The target is a nuclear transport factor 2 family protein from Oxalobacteraceae, possibly a single domain of it. The site spans several strands and the neighbouring helices and loops, with a mix of aromatic, aliphatic and charged side chains.

Target sequence: MKRSLLLLLFAASPLLARATEATDNQLIEQAVRDYIESQHKPDAERMARSLDPKLAKRTYWQAADGTQFIMNTDRDTMIRVAQTYNKDGARFPAQPRVDIKILDVDQRVATVKLTADDWIDYMHLYKNQGSEWKIINVLWQYHDTSRQVSKK

The binder is a 68-residue minibinder, starting as: DDDDEEEEEELEELVIEVMEELISESDDDGDSSMDEIFAKFLPKVSKKLLGNPKKQDKAQQIFFSMVR

Here is the predicted structure of the unmutated complex.
């Protein structure tokens, strides 16, 4: 019946739009999970695929003598973190905290807040020509910023 | 027990001290690459730990916990 076919066409259009939006959110979440879960269970390849080669991960650091820095961590160092930090299995609880909040998505850029057991990461991601989402900026801190200065 | 906790705390203090010294010695506001800092960190910590491989390994893990 012609009327039934027209109704199906209208229903398909909103469904396709929603599926596309959910795919971006799912891929963004997957990139962030690759980043954090590769540190829980050491996996260099998983960390590497989440990150743009020009990753800039930065934090404000306050040294014990009162001097102040911006610490910069690059992609190669984060891959080493994934392989090294928890290689003995003792650096995280049995079920580590992963709280991912997609703060905004606008076509091919996104802002995400990742909350882990000890750190908060504010992330910028972009979508490349292959529709892969990559982390390119991270600004992070400890939950308790006084911990960066262990002797104060 | 208490001895193990004290030893790990002393190692953490050493790692933090060496790392902060190296970062503060960089040319600008600690903007040096962590690869460069890590390359200077390894021999400096190894010397202070008298080449103990278990302590060196733990020191590296602590270093990477602070840059993630």
């Amino acid at each position: 019946m012609k009327r039934s076919l027209l109704l199906l066409l209208f229903a398909a259009s909103p469904l396709l739009a929603r599926a596309t939006e959910a795919t971006d959110n799912q891929l963004i979440e997957q990139a962030v999970r690759d980043y954090i879960e590769s540190q829980h269970k050491p996996d260099a390849e998983r960390m590497a695929r989440s990150l743009d080669p020009k990753l800039a991960k930065r934090t404000y650091w306050q040294a014990a003598d009162g001097t102040q820095f911006i610490m910069n961590t690059d992609r190669d160092t984060m891959i080493r973190v994934a392989q090294t930090y928890n290689k003995d299995g003792a650096r995280f609880p049995a079920q580590p905290r992963v709280d991912i909040k997609i703060l905004d998505v606008d076509q091919r850029v996104a802002t995400v807040k990742l909350t882990a057991d000890d750190w908060i990461d504010y992330m910028h991601l972009y979508k490349n020509q292959g529709s892969e989402w990559k982390i390119i900026n991270v600004l992070w801190q400890y939950h308790d910023t006084s911990r960066q200065v262990s002797k104060k | 027990d208490d001895d193990d906790e004290e030893e790990e705390e002393e190692l953490e203090e050493l790692v933090i001290e060496v790392m902060e010294e190296l970062i503060s010695e960089s040319d600008d506001d600690g903007d040096s690459s962590m690869d460069e800092i890590f390359a200077k960190f390894l021999p400096k910590v190894s010397k202070k730990l008298l080449g103990n491989p278990k302590k060196q390994d733990k020191a590296q893990q602590i270093f990477f916990s602070m840059v993630r």

Every structure here is a prediction, and every verdict on binding is computed from those structures, not measured.

## Position 23

The starting design has no reliable placement on the target, so no contacts can be assigned to Ile23 in its first helix. What does Ile23Leu do?

The modelled interface improves, and this mutant becomes the running best. Leu23 rests against the target's Phe69 and Met71. Both side chains are hydrophobic, but leucine branches farther from the backbone, which may suit both the helix and this patch.

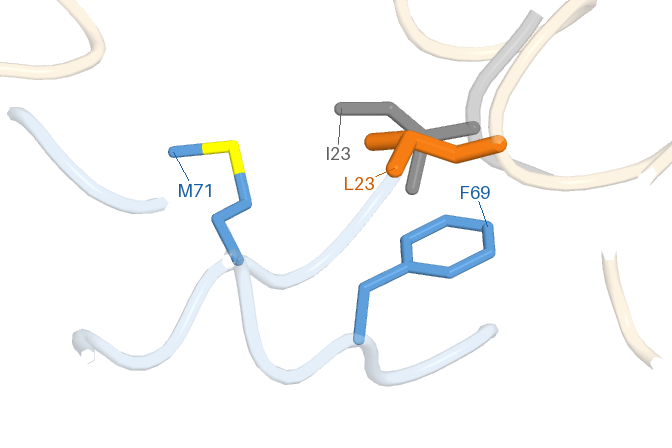
Ile23Leu beside the target's Phe69 and Met71, with the old side chain gray, the new one orange and target residues blue. These views use one predicted model apiece and draw its polar contacts as dashes; the text counts only contacts that most of the models share.

## Arginine at 23

What if Leu23Arg puts a charge on the binder residue touching that same Phe69 and Met71?

Predicted affinity decreases sharply, and the binder no longer settles convincingly. A nonpolar patch probably offers too little to repay stripping water from a charged group.

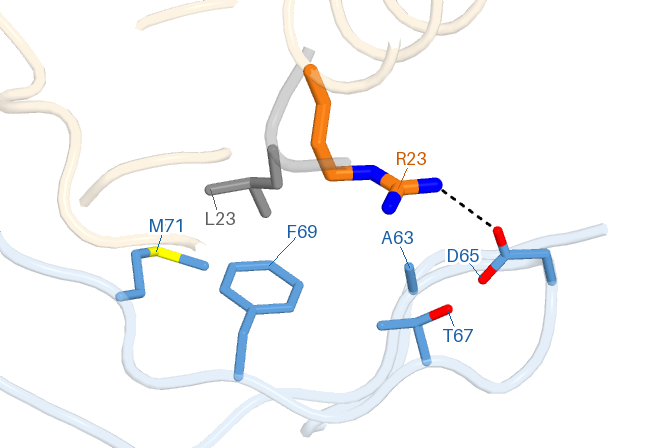
Leu23Arg with target residues including Thr67, Phe69 and Met71.

## Position 61

Gln61, in the binder's third helix, hydrogen-bonds to the target's Asp88 and Arg91. How does Gln61Phe fare?

The modelled interface deteriorates badly, leaving no dependable pose. An amide can both donate and accept hydrogen bonds, and phenylalanine likely fails these charged partners because it can replace neither role.

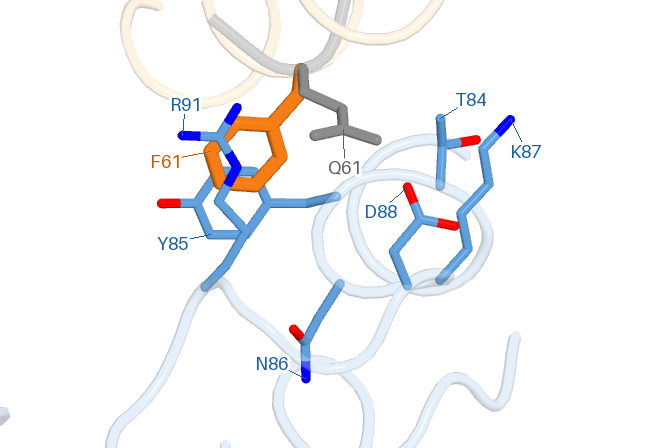
Gln61Phe laid onto the earlier pose, near the target's Tyr85, Asp88 and Arg91.

## Positions 20 and 38

The binder's Glu20, in the first helix, hydrogen-bonds to the target's Trp61 and Ser150 and lies against Trp61 and Ala63. Its Phe38, in the second helix, leans on the target's Arg80. What follows from Glu20Leu with Phe38Gln?

A large decrease in predicted affinity follows, with the placement now uncertain. Losing the hydrogen bonds, the ring or both could be responsible.

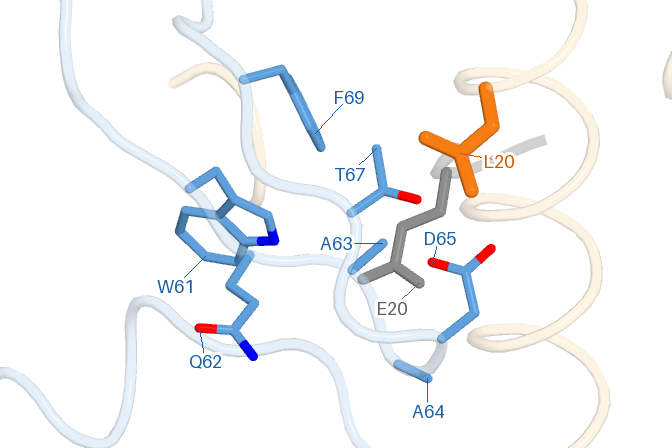
Glu20Leu near the target's Trp61, Ala63 and Ala64.

## Position 32

Ser32, on the binder's strand, only grazes the target's Asn72. Does Ser32Val matter?

It does: predicted affinity increases, and the change is kept. Val32 makes backbone hydrogen bonds with the target's Ile70 and Asn72, and the binder's Gly30 also pairs with Ile70, though some helix packing is lost. Valine favors extended backbones, so it plausibly helps the strands join.

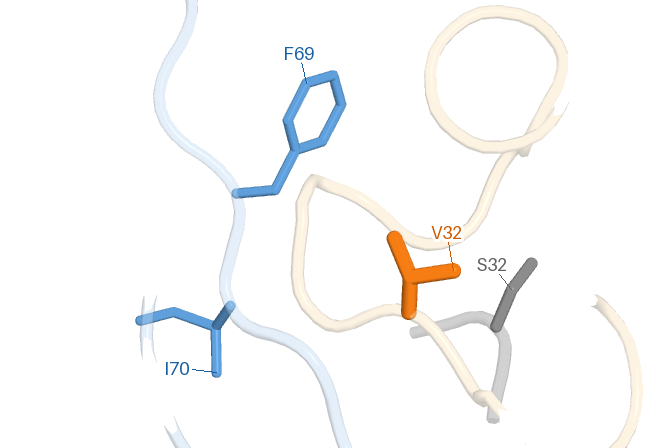
Ser32Val by the target's Phe69 and Ile70, with the old binder laid onto the new pose.

## Aspartate at 20

The binder's Glu20 now bonds to the target's Trp61, Ser150 and Ala64 backbone. What happens when Glu20Asp shortens it by a carbon?

The modelled interface deteriorates markedly. Asp20 keeps only its bond to Ser150, and the binder's Ile16 and Met19 leave the target's Trp61. The charge is unchanged, so reach seems to matter.

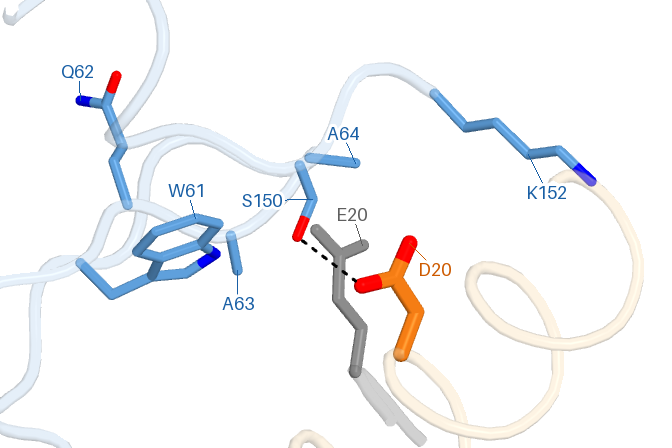
Glu20Asp near the target's Trp61, Ala64 and Ser150.

## Positions 24 and 31

In the binder, Ser24 on the first helix brushes the target's Phe69, while Asp31 on the strand forms a salt bridge with the target's Arg58. What do Ser24Leu and Asp31Val do together?

They improve the modelled interface, and both carry forward. Leu24 sits on Phe69, and Val31 nestles against the target's Arg58, Ile70 and Asn72. Added nonpolar burial may outweigh the salt bridge, though neither change is tested alone.

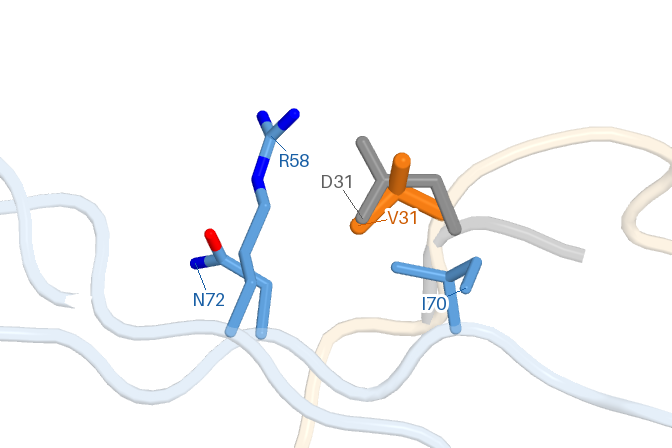
Asp31Val with the target's Arg58, Ile70 and Asn72.

## Position 20 in a new setting

In this running best, Glu20 touches the target's Ala63 and bonds to Ser150 and the Ala64 backbone. How does Glu20Asp fare here?

Predicted affinity decreases. Yet Asp20 keeps those contacts and adds a bond to the target's Trp61, so its own contacts do not explain the result. Elsewhere, the binder's Gln61 leaves the target's Tyr85, and its Asp57 nears the target's like-charged Asp88, which may contribute.

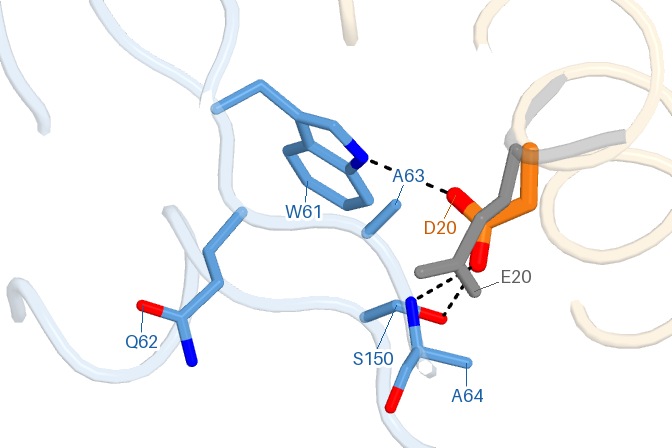
Glu20Asp among the target's Trp61, Ala63, Ala64 and Ser150.

## Positions 19, 20 and 35

The binder's Met19 lies on the target's Trp61, next to Glu20 and its bonds to Ala64 and Ser150. Its Asp35, in the second helix, bonds to the target's Thr77 but sits against the like-charged Asp74. What comes of combining Met19Phe, Glu20Asp and Asp35Ser?

The modelled interface deteriorates. Phe19 still meets Trp61 and Asp20 keeps its bonds, but Ser35 hardly reaches the target. The binder's Ile16 and Leu23 lose Trp61, perhaps displaced by the new ring, though no single change can be blamed.

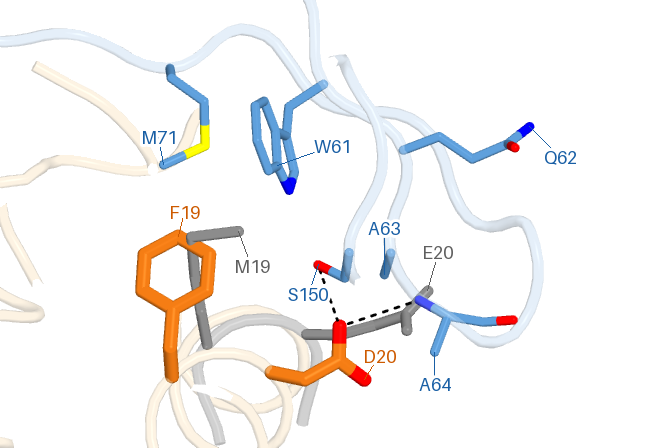
Met19Phe and Glu20Asp near the target's Trp61, Ala64 and Ser150.

## Positions 35 and 37

The binder's Asp35 touches the target's Asp74 and Thr77, while nearby Ile37 has no lasting contact. What about Asp35Ser with Ile37Val?

For this mutant, predicted affinity decreases. Val37 also stays clear of the target, and Ser35 only skims Asp74 and Thr77. Losing the Thr77 bond may cost more than relieving the repulsion gains, but the pairing leaves this uncertain.

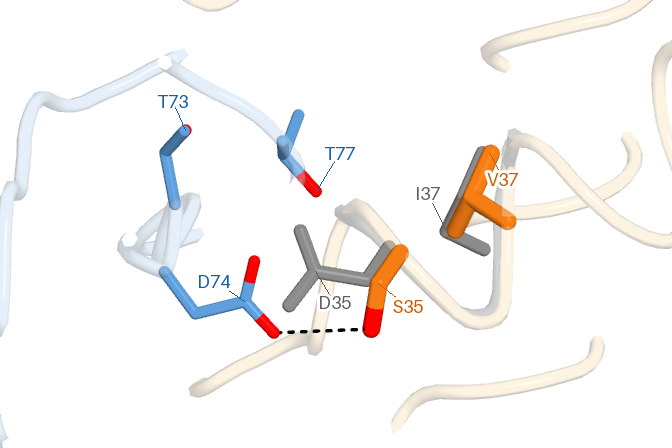
Asp35Ser and Ile37Val, with the target's Thr73, Asp74 and Thr77.

## Position 8

Glu8, early in the binder's first helix, forms a salt bridge with the target's Arg91. Can Glu8Asp do the same job?

Apparently not, for the modelled interface deteriorates. Asp8 holds no consistent contact, presumably being too short, and the binder's Gln61 also loses its bond to Arg91.

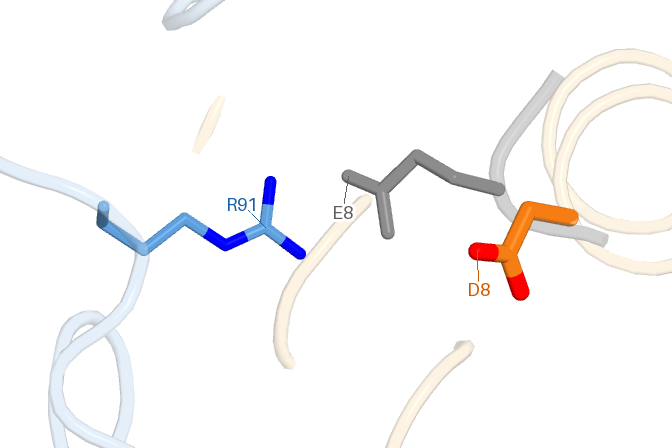
Glu8Asp and the target's Arg91.

## Position 68

The binder's terminal Arg68 bonds to the target's Gln39, uses its backbone to bond to Lys57 and Trp140, and lies against Met78, Val81, Tyr85 and Trp119. What is the effect of Arg68Gln?

Predicted affinity is essentially unchanged, and arginine stays. Gln68 retains the backbone bond to Lys57 and the packing on Met78, Val81 and Trp119. These shared contacts may matter more than the positive charge.

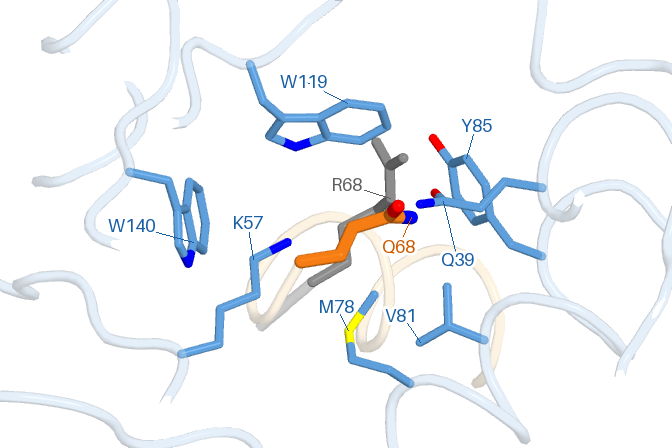
Arg68Gln among target residues including Gln39, Lys57, Val81 and Trp119.

## Leucine at 35

What happens when Asp35Leu alone replaces the binder's acid that crowds the target's Asp74 and bonds to Thr77?

The modelled interface deteriorates severely, with no trustworthy placement left. Leucine removes the repulsion but cannot bond to Thr77, and it likely sits poorly on this polar surface. A contact that looks unfavorable is not always worth removing.

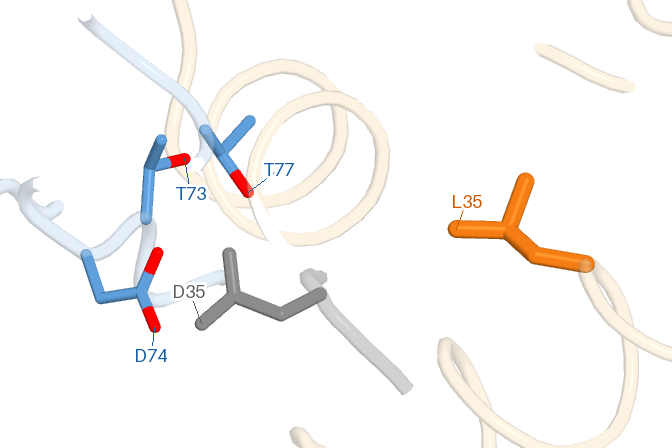
Asp35Leu laid onto the earlier pose, by the target's Thr73, Asp74 and Thr77.

## Positions 37, 66 and 67

The binder's Ile37 makes no regular contact. In its third helix, Met66 lightly touches the target's Thr59, Met71, Trp140 and Tyr142, and the backbone of Val67 bonds to the target's Thr73. How do Ile37Val, Met66Phe and Val67Ile fare?

Predicted affinity increases, and all three join the running best. Phe66 settles against the target's Trp61, Ile67 keeps the backbone bond, and Val37 remains uninvolved. The aromatic contact is a plausible reason, but no mutant isolates it.

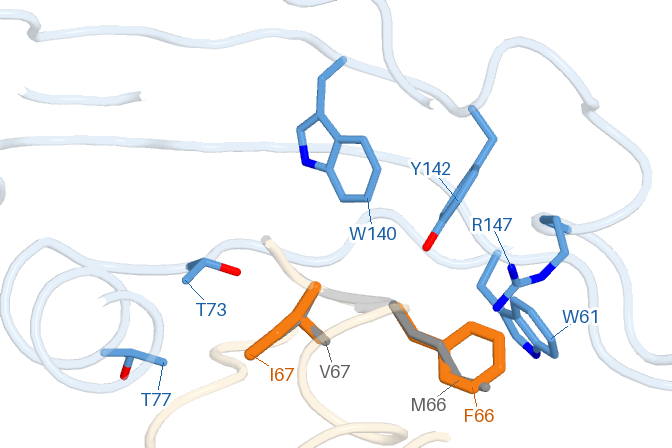
Met66Phe and Val67Ile with target residues including Trp61, Thr73 and Trp140.

## Glutamine at 20

The binder's Glu20 currently bonds to the target's Trp61 and Ser150 and rests on Trp61 and Ala63. What if Glu20Gln keeps the length but drops the charge?

The modelled interface deteriorates. Gln20 makes only glancing contact with the target's Ala64, Ser150 and Lys151, and the binder's Leu24 slips off the target's Phe69. A carboxylate is the stronger hydrogen-bond acceptor, so length alone seems insufficient.

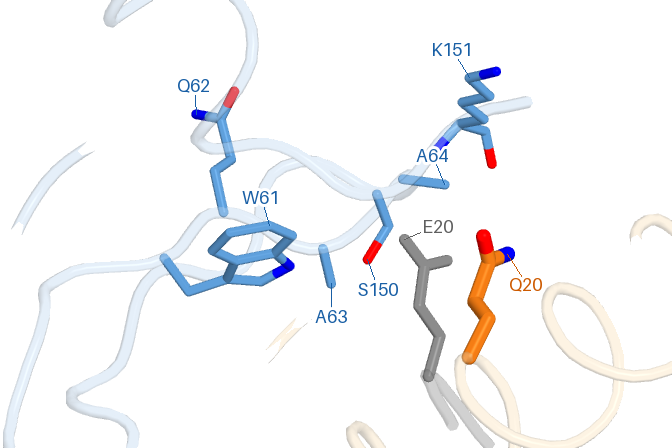
Glu20Gln near the target's Trp61, Ala64, Ser150 and Lys151.

## Positions 16 and 19

Ile16 and Met19, about a turn apart on the binder's first helix, both press on the target's Trp61. What do Ile16Val and Met19Phe bring?

They bring a decrease in predicted affinity. Phe19 holds on to Trp61, but Val16 loses steady contact, and the binder's Glu20 also parts from Trp61. Either the shorter branch or the bulkier ring could upset the fit.

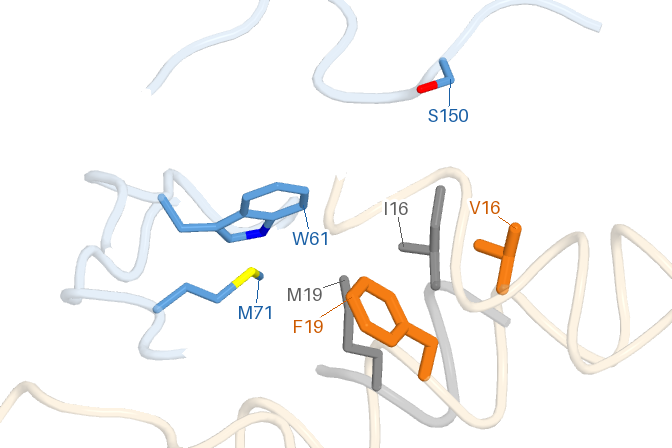
Ile16Val and Met19Phe with the target's Trp61, Met71 and Ser150.

## Phenylalanine at 20

What does Glu20Phe make of the binder position that bonds to the target's Trp61 and Ser150?

Here the modelled interface deteriorates. Phe20 lies on Ser150 rather than stacking with Trp61, while the binder's Ile16, Met19 and Leu24 lose their aromatic partners. Glutamate's hydrogen bonds may help hold this helix in position.

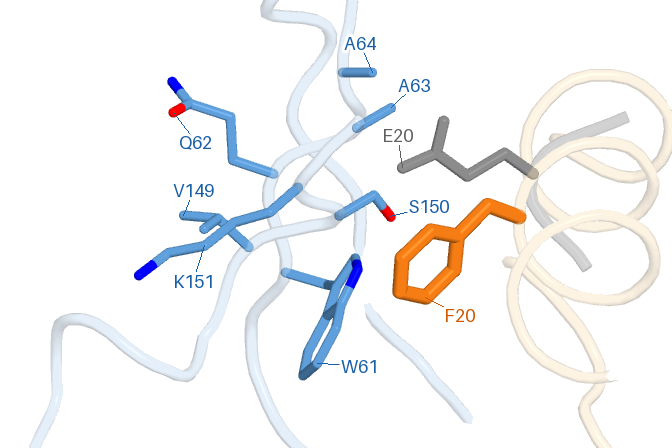
Glu20Phe near the target's Trp61, Val149 and Ser150.

## What the target wants

The best design overall carries Ile23Leu, Ser24Leu, Asp31Val, Ser32Val, Ile37Val, Met66Phe and Val67Ile. Its modelled interface is confidently placed and greatly improved over the start.

Final sequence: DDDDEEEEEELEELVIEVMEELLLESDDDGVVSMDEVFAKFLPKVSKKLLGNPKKQDKAQQIFFSFIR

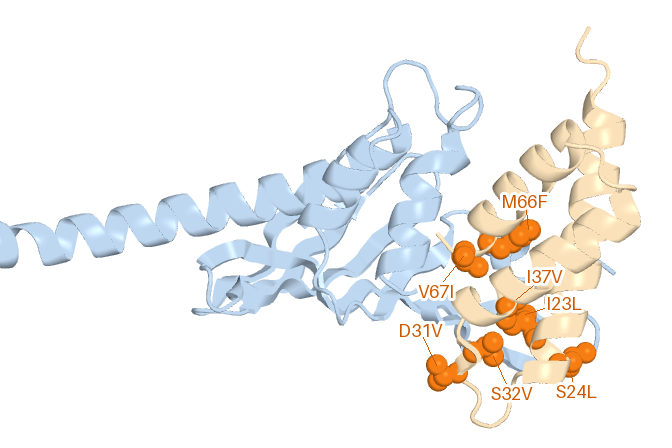
The final complex, with the target pale blue, the binder pale orange and side chains that differ from the start as orange spheres.

The predictions favor hydrophobic cover for the target's Trp61, Phe69 and Met71, supplied by the binder's Ile16, Met19, Leu23, Leu24 and Phe66. They also favor valines at binder positions 31 and 32, where the strand meets the target's Ile70 and Asn72.

Around this core, they favor polar side chains of the right reach: the binder's Glu20 for the target's Trp61 and Ser150, Glu8 for Arg91, Gln61 for Asp88 and Arg91, and Asp35 beside Thr77. Binder position 68 accepts arginine or glutamine.

The changes to avoid, by these predictions, are a positive charge at binder position 23, shorter acids at 8 or 20, a neutral residue at 20, and hydrophobic replacements at 35 or 61.